The target is fucolectin-1-like, a protein from Neobatrachia.

Target sequence: MLTYIDNLREEMSRLKTGASNLTVQLERNKQDTSENVALNGVASQSSIFTRASTANKAIDGNLDPEFSSGSCAHTDDDVSPWWRVDLLQPYKISRVIITNRGDCCWDRLAGASILIGNSPENNGNNNPRCAVISSIQNRGTLYFQCNNMVGQYVNIVIGGKQQHLSLCEVQVFGVPAMG

Starting minibinder sequence: NSPDADGMTDEEQKAFIKAFYKKVEKDLKEYKKTGKNKEQAFIVLINFLDMLPKSNLDEKEKDRIADKLFKILQ

Every structure and every effect on binding described here is a computer prediction, and none is a measurement.

## Tryptophan at 50

What happens when the binder's second helix takes the mutation D50W?

Computed binding goes down sharply, and the starting design remains the incumbent, the best so far. Its Asp50 rests against the target's Thr50 and Arg51, forming a salt bridge with the arginine and a hydrogen bond to its backbone. Tryptophan is bulky and uncharged, so it probably cannot replace that pairing. The model finds no reliable placement for this variant.

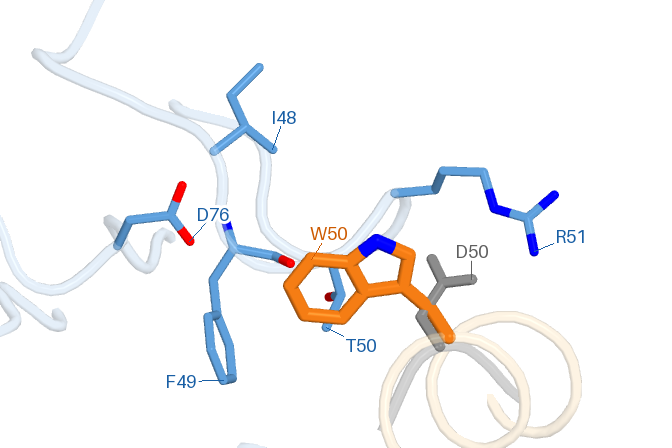
D50W is overlaid on the earlier pose near target Thr50 and Arg51, with the old side chain in gray, the new one in orange and target residues in blue. Only one of the repeated predictions is pictured each time, with dashes for its possible hydrogen bonds; a bond that most other predictions lack is treated as absent in the text.

## Isoleucine at 23

How does the binder fare with K23I in its first helix?

It is much less likely to bind, by the model, and is set aside. The incumbent's Lys23 lies against Ser68 and Ser69, in a helical stretch of the target. A long, flexible chain with a polar tip plausibly suits these serines better than a branched hydrocarbon does, though the variant's position is too uncertain to show this.

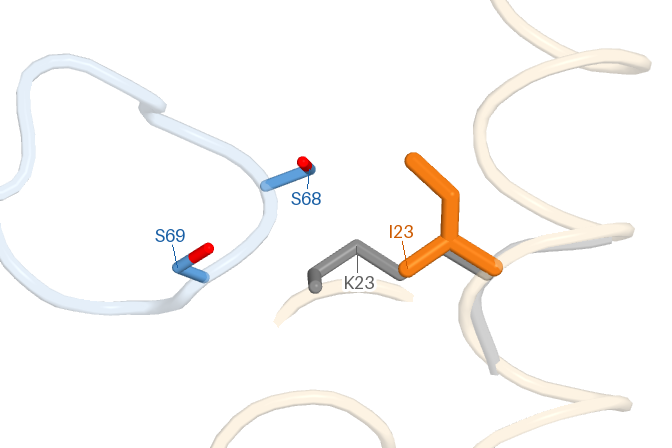
K23I is superimposed on the earlier pose beside target Ser68 and Ser69.

## Asparagine at 4

What does D4N do in the binder's N-terminal loop?

The mutation is predicted to strengthen binding, and this variant becomes the incumbent. Asp4 touches the target's Phe49, hydrogen-bonds to His74, forms a salt bridge with Arg101 and has a backbone hydrogen bond with Arg108. Asn4, similar in size but neutral, keeps no lasting contact with the target. Those losses do not explain the gain, although the loop may settle differently.

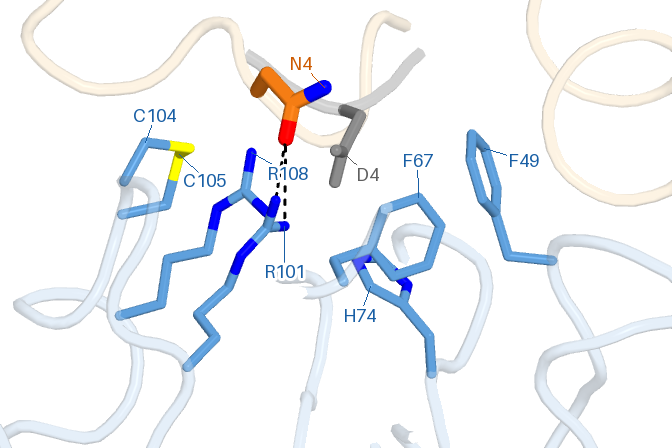
D4N is shown with target residues including Phe49, His74, Arg101 and Arg108.

## Tyrosine at 46

With Asn4 in place, what comes of I46Y in the binder's second helix?

The variant ranks far lower than the incumbent, so Ile46 stays. Both isoleucine and tyrosine lie against the target's Arg51, and the contacts therefore leave the drop unexplained. Aromatic rings often pair well with arginine, but here the larger side chain may be a poorer fit.

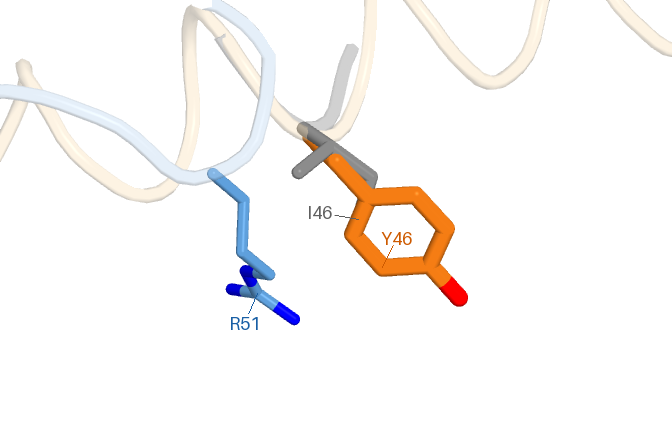
I46Y is shown next to target Arg51.

## Aspartate at 2

How does S2D, near the binder's N-terminus, affect the prediction?

It is predicted to weaken binding greatly and is not kept. Ser2 has no persistent contact with the target, and the Asp2 variant cannot be positioned with confidence. No lost contact accounts for this. One possibility is that the added negative charge changes how the loop is arranged.

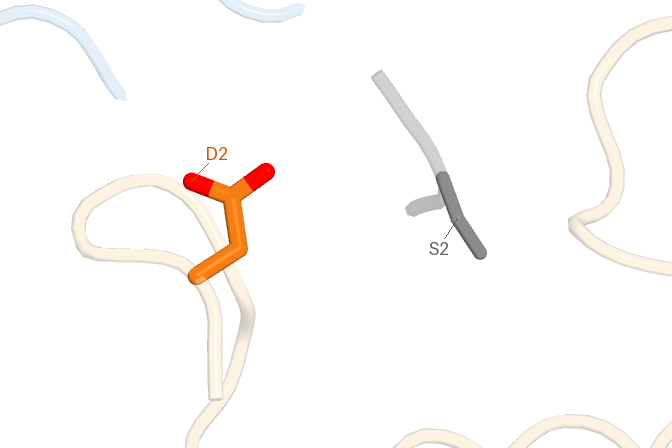
S2D is laid onto the earlier pose, with no target residue close enough to be drawn.

## Tyrosine at 2, histidine at 16

What if S2Y in the binder's loop comes together with F16H in its first helix?

The pair underperforms badly in silico, and neither mutation is carried forward. In the incumbent, Ser2 makes no regular contact, while Phe16 leans on the target's Asp103. The variant puts a large ring at one site and a smaller, more polar ring at the other, and its docking becomes uncertain. This comparison cannot divide the effect between them.

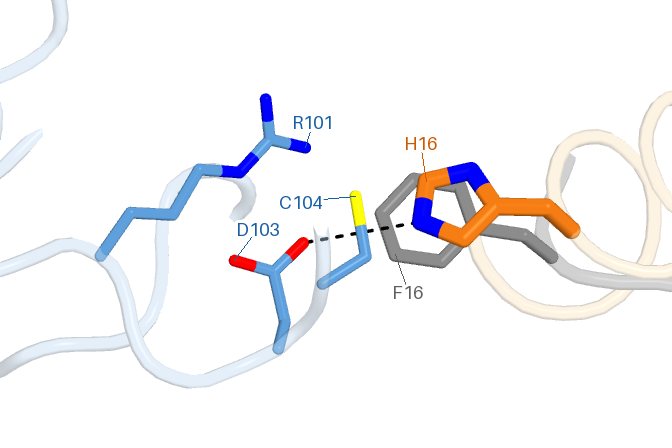
F16H, from the double variant, is shown near target Arg101, Asp103 and Cys104.

## Glycine at 23

What is the effect of K23G, which removes a side chain from the binder's first helix?

Computed binding falls steeply, so the incumbent stands. Glycine has nothing to lay against the target's Ser68 and Ser69, as Lys23 does, and it also tends to destabilize helices. The model offers no dependable arrangement of the complex. Together with K23I, this suggests that lysine's reach matters.

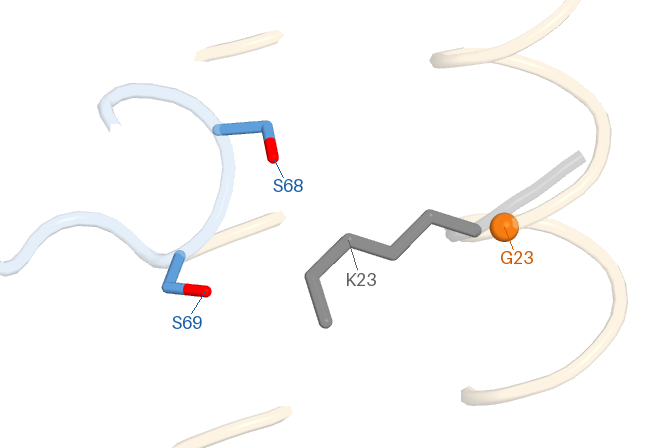
K23G is overlaid on the earlier pose by target Ser68 and Ser69.

## Asparagine at 40, glutamate at 50

How do Q40N and D50E work together on the binder's second helix?

This variant ranks far below the incumbent and is dropped. The binder's Gln40 hydrogen-bonds to the backbone of target Ser69, and its Asp50 pairs with target Arg51. Each mutation preserves the functional group but shifts it by one carbon, shortening the first side chain and lengthening the second. No trustworthy pose emerges. These polar contacts may need exact distances, but either mutation could be responsible.

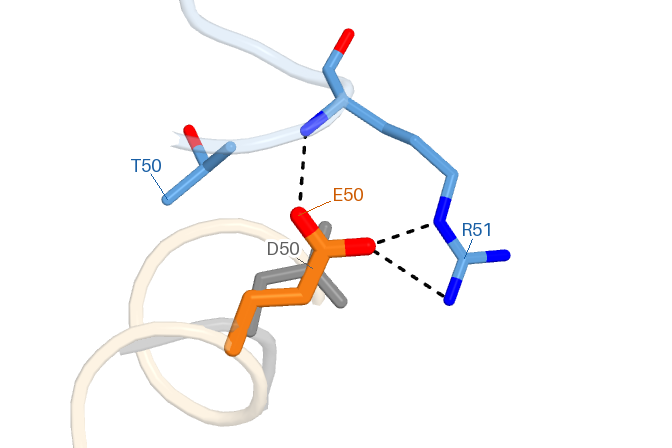
D50E, from the double variant, is shown with target Thr50 and Arg51.

## Leucine at 44

Where does V44L, in the binder's second helix, leave the design?

It leaves it far less likely to bind, by the model, and valine is retained. Val44 sits against the target's Ser69. Leucine is also hydrophobic but extends farther, so it may crowd a spot where the two proteins come close. That remains an inference, because the variant's placement is unresolved.

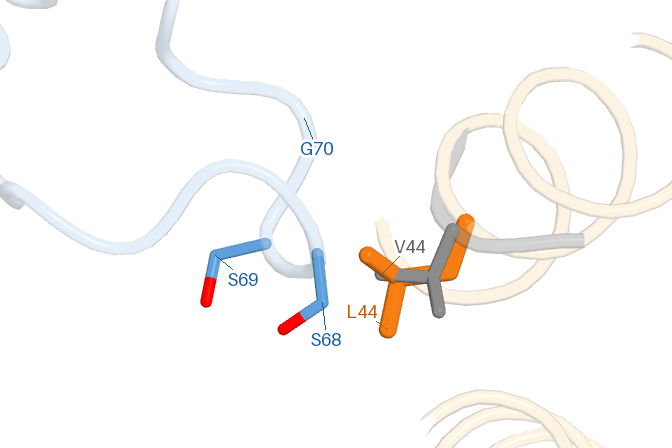
V44L is shown beside target Ser68, Ser69 and Gly70.

## Tyrosine at 43

What does the model make of I43Y, one position earlier in the binder?

The mutation is predicted to weaken binding severely and is discarded. In the incumbent, Ile43 only grazes the target's Ala52, Ser69 and Gly70. With tyrosine there, the model no longer settles on a way to dock the binder. Light contact need not mean spare room, and the ring may be too large for this spot.

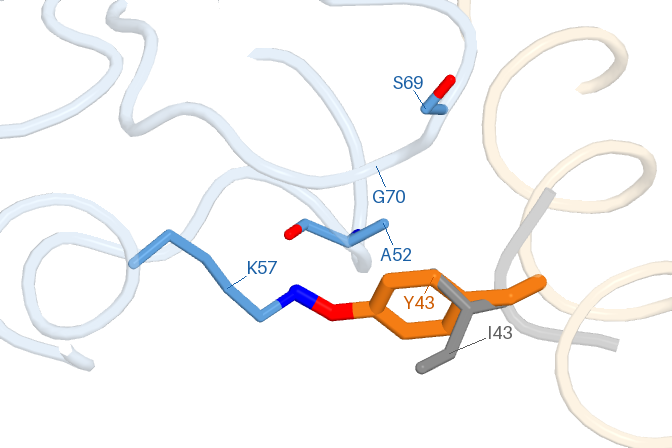
I43Y is shown with target Ala52, Lys57, Ser69 and Gly70.

## Tyrosine at 23

How does K23Y compare with the lysine in the binder's first helix?

It ranks much lower, and Lys23 stays. Tyrosine has length and a hydroxyl that could in principle bond with the target's Ser68 or Ser69, yet no credible pose results. Isoleucine, glycine and tyrosine all lack lysine's positive charge and long, flexible chain, so either feature could be what this site favors.

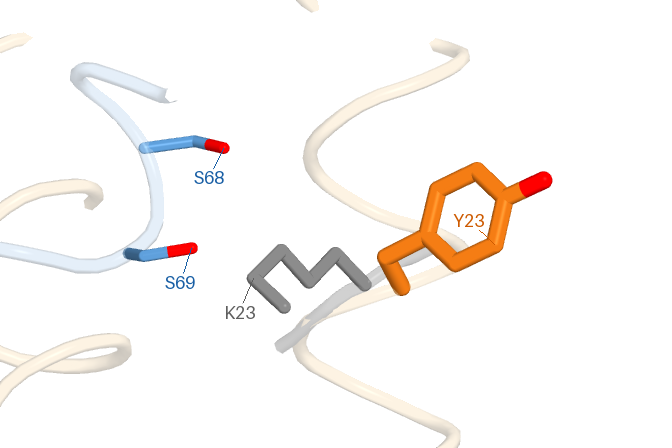
K23Y is superimposed on the earlier pose next to target Ser68 and Ser69.

## Glutamine at 47

What follows from N47Q, in the middle of the binder's second helix?

Computed binding drops a long way, and the incumbent is unchanged. Asn47 ties together separate stretches of the target: it hydrogen-bonds to Thr50 and to the backbone of Phe67 and Ser68, while nestling against Ala52 and Phe67. Glutamine carries the same amide one carbon farther out, probably overshooting these partners. The variant's orientation on the target is uncertain.

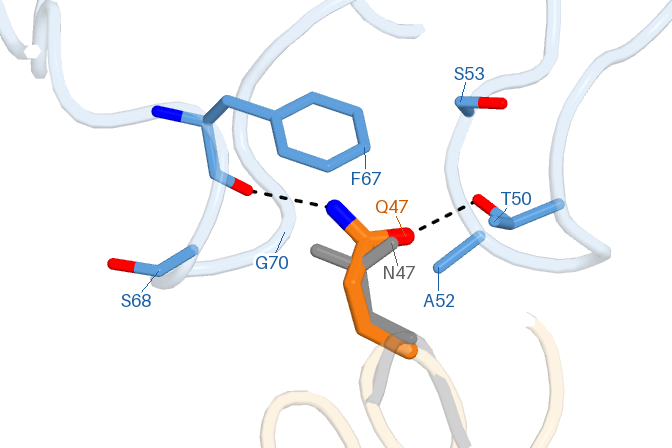
N47Q is shown among target residues including Thr50, Ala52, Phe67 and Ser68.

## Isoleucine at 3

What changes with P3I in the binder's N-terminal loop?

The variant outperforms the incumbent in silico and replaces it, carrying Ile3 forward alongside Asn4. Pro3, which lay against the target's Phe49 in the starting design, only brushes Cys105 in the D4N design. Ile3 makes contact with Phe49. A hydrophobic side chain suits that aromatic ring, and removing proline's backbone constraint may also help the loop adjust.

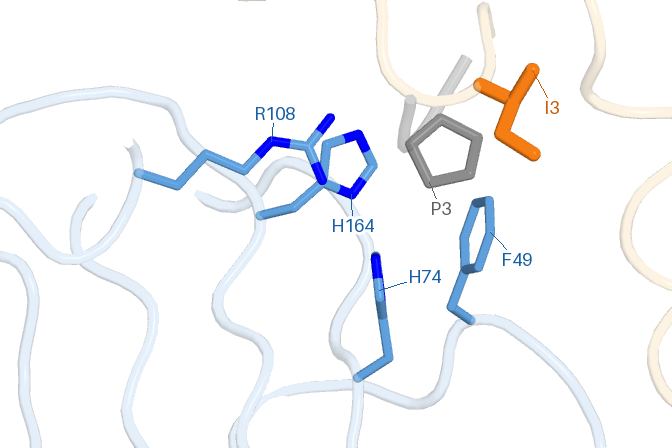
P3I is shown with target Phe49, His74, Arg108 and His164.

## Glutamate at 47

On this new background, how does the binder respond to N47E?

It becomes much less likely to bind, by the model, so Asn47 remains. The asparagine's amide can both donate and accept hydrogen bonds at the target's Thr50, Phe67 and Ser68. Glutamate is longer, like glutamine, and its charged form cannot donate to a backbone carbonyl. Both differences could matter, but the model gives no firm pose to inspect.

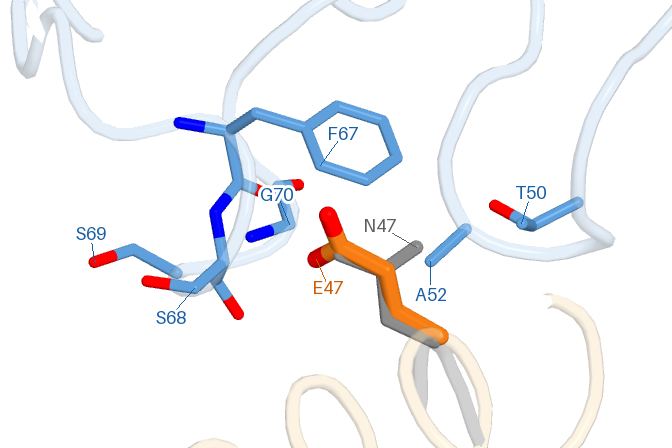
N47E is laid onto the earlier pose near target Thr50, Ala52, Phe67 and Ser68.

## Histidine at 16

What does F16H do on its own in the binder's first helix?

It underperforms the incumbent by a wide margin in silico and is not adopted. Phe16 rests on the target's Asp103, whereas the His16 variant has no well-defined placement. Histidine might seem a natural partner for aspartate, but the larger, nonpolar ring may pack better or support the binder's fold. F16H could thus account for the earlier result with S2Y, whose own effect remains unknown.

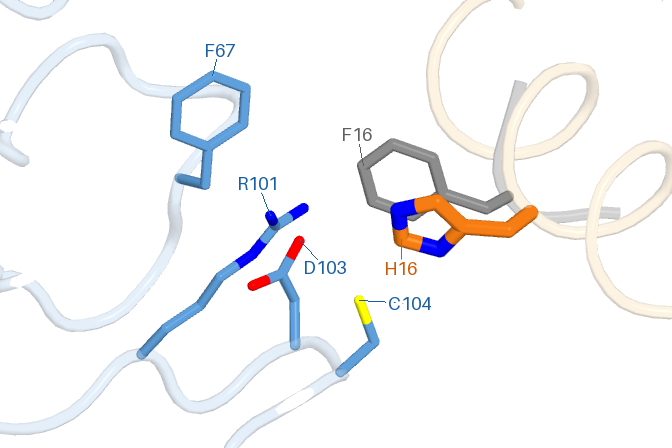
F16H is shown with target Phe67, Arg101, Asp103 and Cys104.

## Glutamine at 23, glycine at 47

What happens when K23Q and N47G alter the binder's first and second helices at once?

Together they are predicted to weaken binding greatly, and both are left behind. Glutamine gives up the charge and some of the length of Lys23 beside the target's Ser68 and Ser69. Glycine removes the Asn47 amide that links Thr50 with Phe67 and Ser68. The complex is not reliably modelled, and since both positions have been sensitive, neither mutation can be singled out.

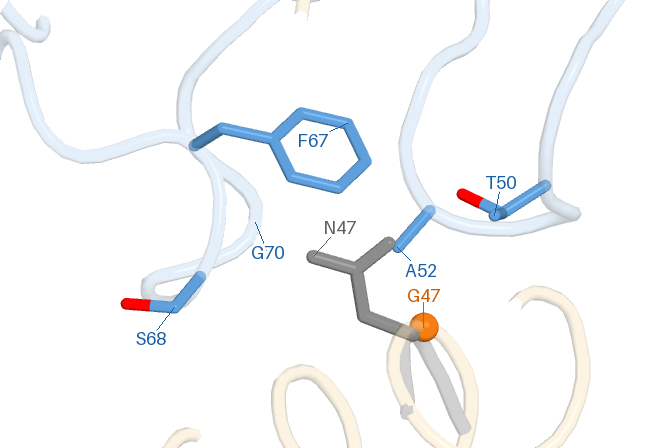
N47G, from the double variant, is overlaid on the earlier pose by target Thr50, Ala52, Phe67 and Ser68.

## Phenylalanine at 51, lysine at 65

What results from combining M51F in the binder's second helix with I65K in its third?

Computed binding goes up, and this variant takes over as the incumbent. Phe51 lies against the target's Phe49, as Met51 does, but now offers ring-to-ring contact. Neither Ile65 nor Lys65 engages the target consistently. Elsewhere, the binder's Lys23 gains a hydrogen bond to target Ser69, its Phe20 loses contact with target Phe67, and its Lys54 loses a hydrogen bond to the backbone of target Phe49. Aromatic packing is a plausible benefit, but neither mutation is tested alone.

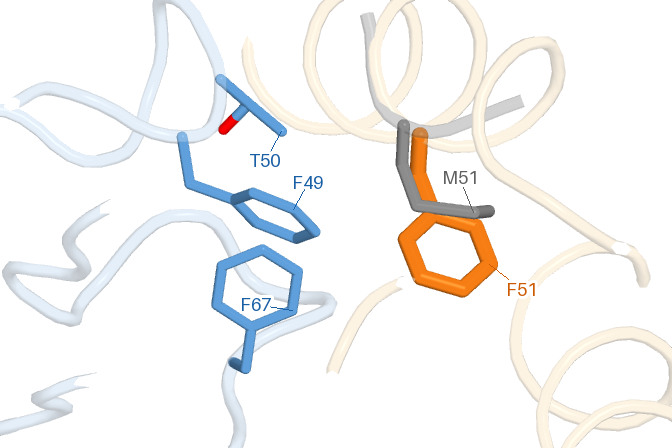
M51F, from the double variant, is shown with target Phe49, Thr50 and Phe67.

## The resulting design

Which design is best overall?

It is the one carrying P3I, D4N, M51F and I65K, which ranks far higher than the start and has a confidently predicted interface.

Final sequence: NSINADGMTDEEQKAFIKAFYKKVEKDLKEYKKTGKNKEQAFIVLINFLDFLPKSNLDEKEKDRKADKLFKILQ

In this complex, the binder's Asp6 makes the contacts that Asp4 made originally, with the target's Phe49, His74, Arg101 and Arg108, and adds a salt bridge to Arg108. This handover may explain why Asp4 is dispensable. Ile3's contact with Phe49 is not among the steady ones here, so its role is less certain.

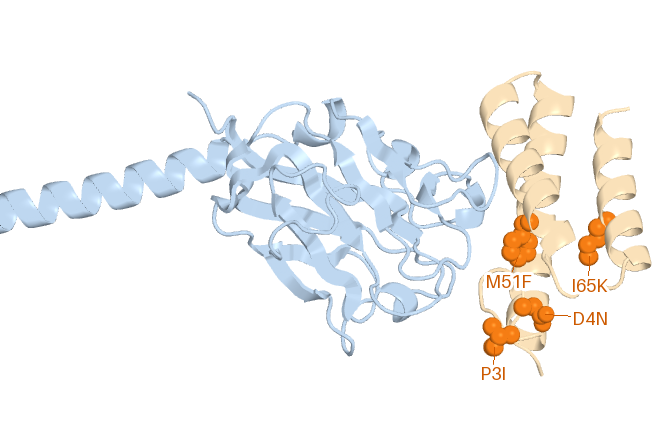
The whole final complex shows the target in pale blue, the binder in pale orange and the side chains that differ from the start as orange spheres.

## What the target wants

What do the predictions favor in a binder?

They favor a closely fitted second helix. It needs a short amide at 47 to join the target's Thr50 to the backbone of Phe67 and Ser68, and an acid at 50, as aspartate, for Arg51. Branched aliphatic residues are preferred at 43, 44 and 46, with Gln40 reaching the backbone of target Ser69. The best design covers target Phe49 with Phe51 and Lys54, and that lysine also pairs with target Asp76.

On the binder's first helix, the predictions favor lysine at 23 and phenylalanine at 16, while Phe20 rests on target Ser68. In the loop, they favor isoleucine at 3 and neutral asparagine at 4, with Asp6 meeting the target's arginines and Met8 touching its Cys104.

They disfavor extra bulk at 43, 44, 46 and 50, longer side chains at 47, the replacements tried for Lys23, histidine at 16 and aspartate at 2.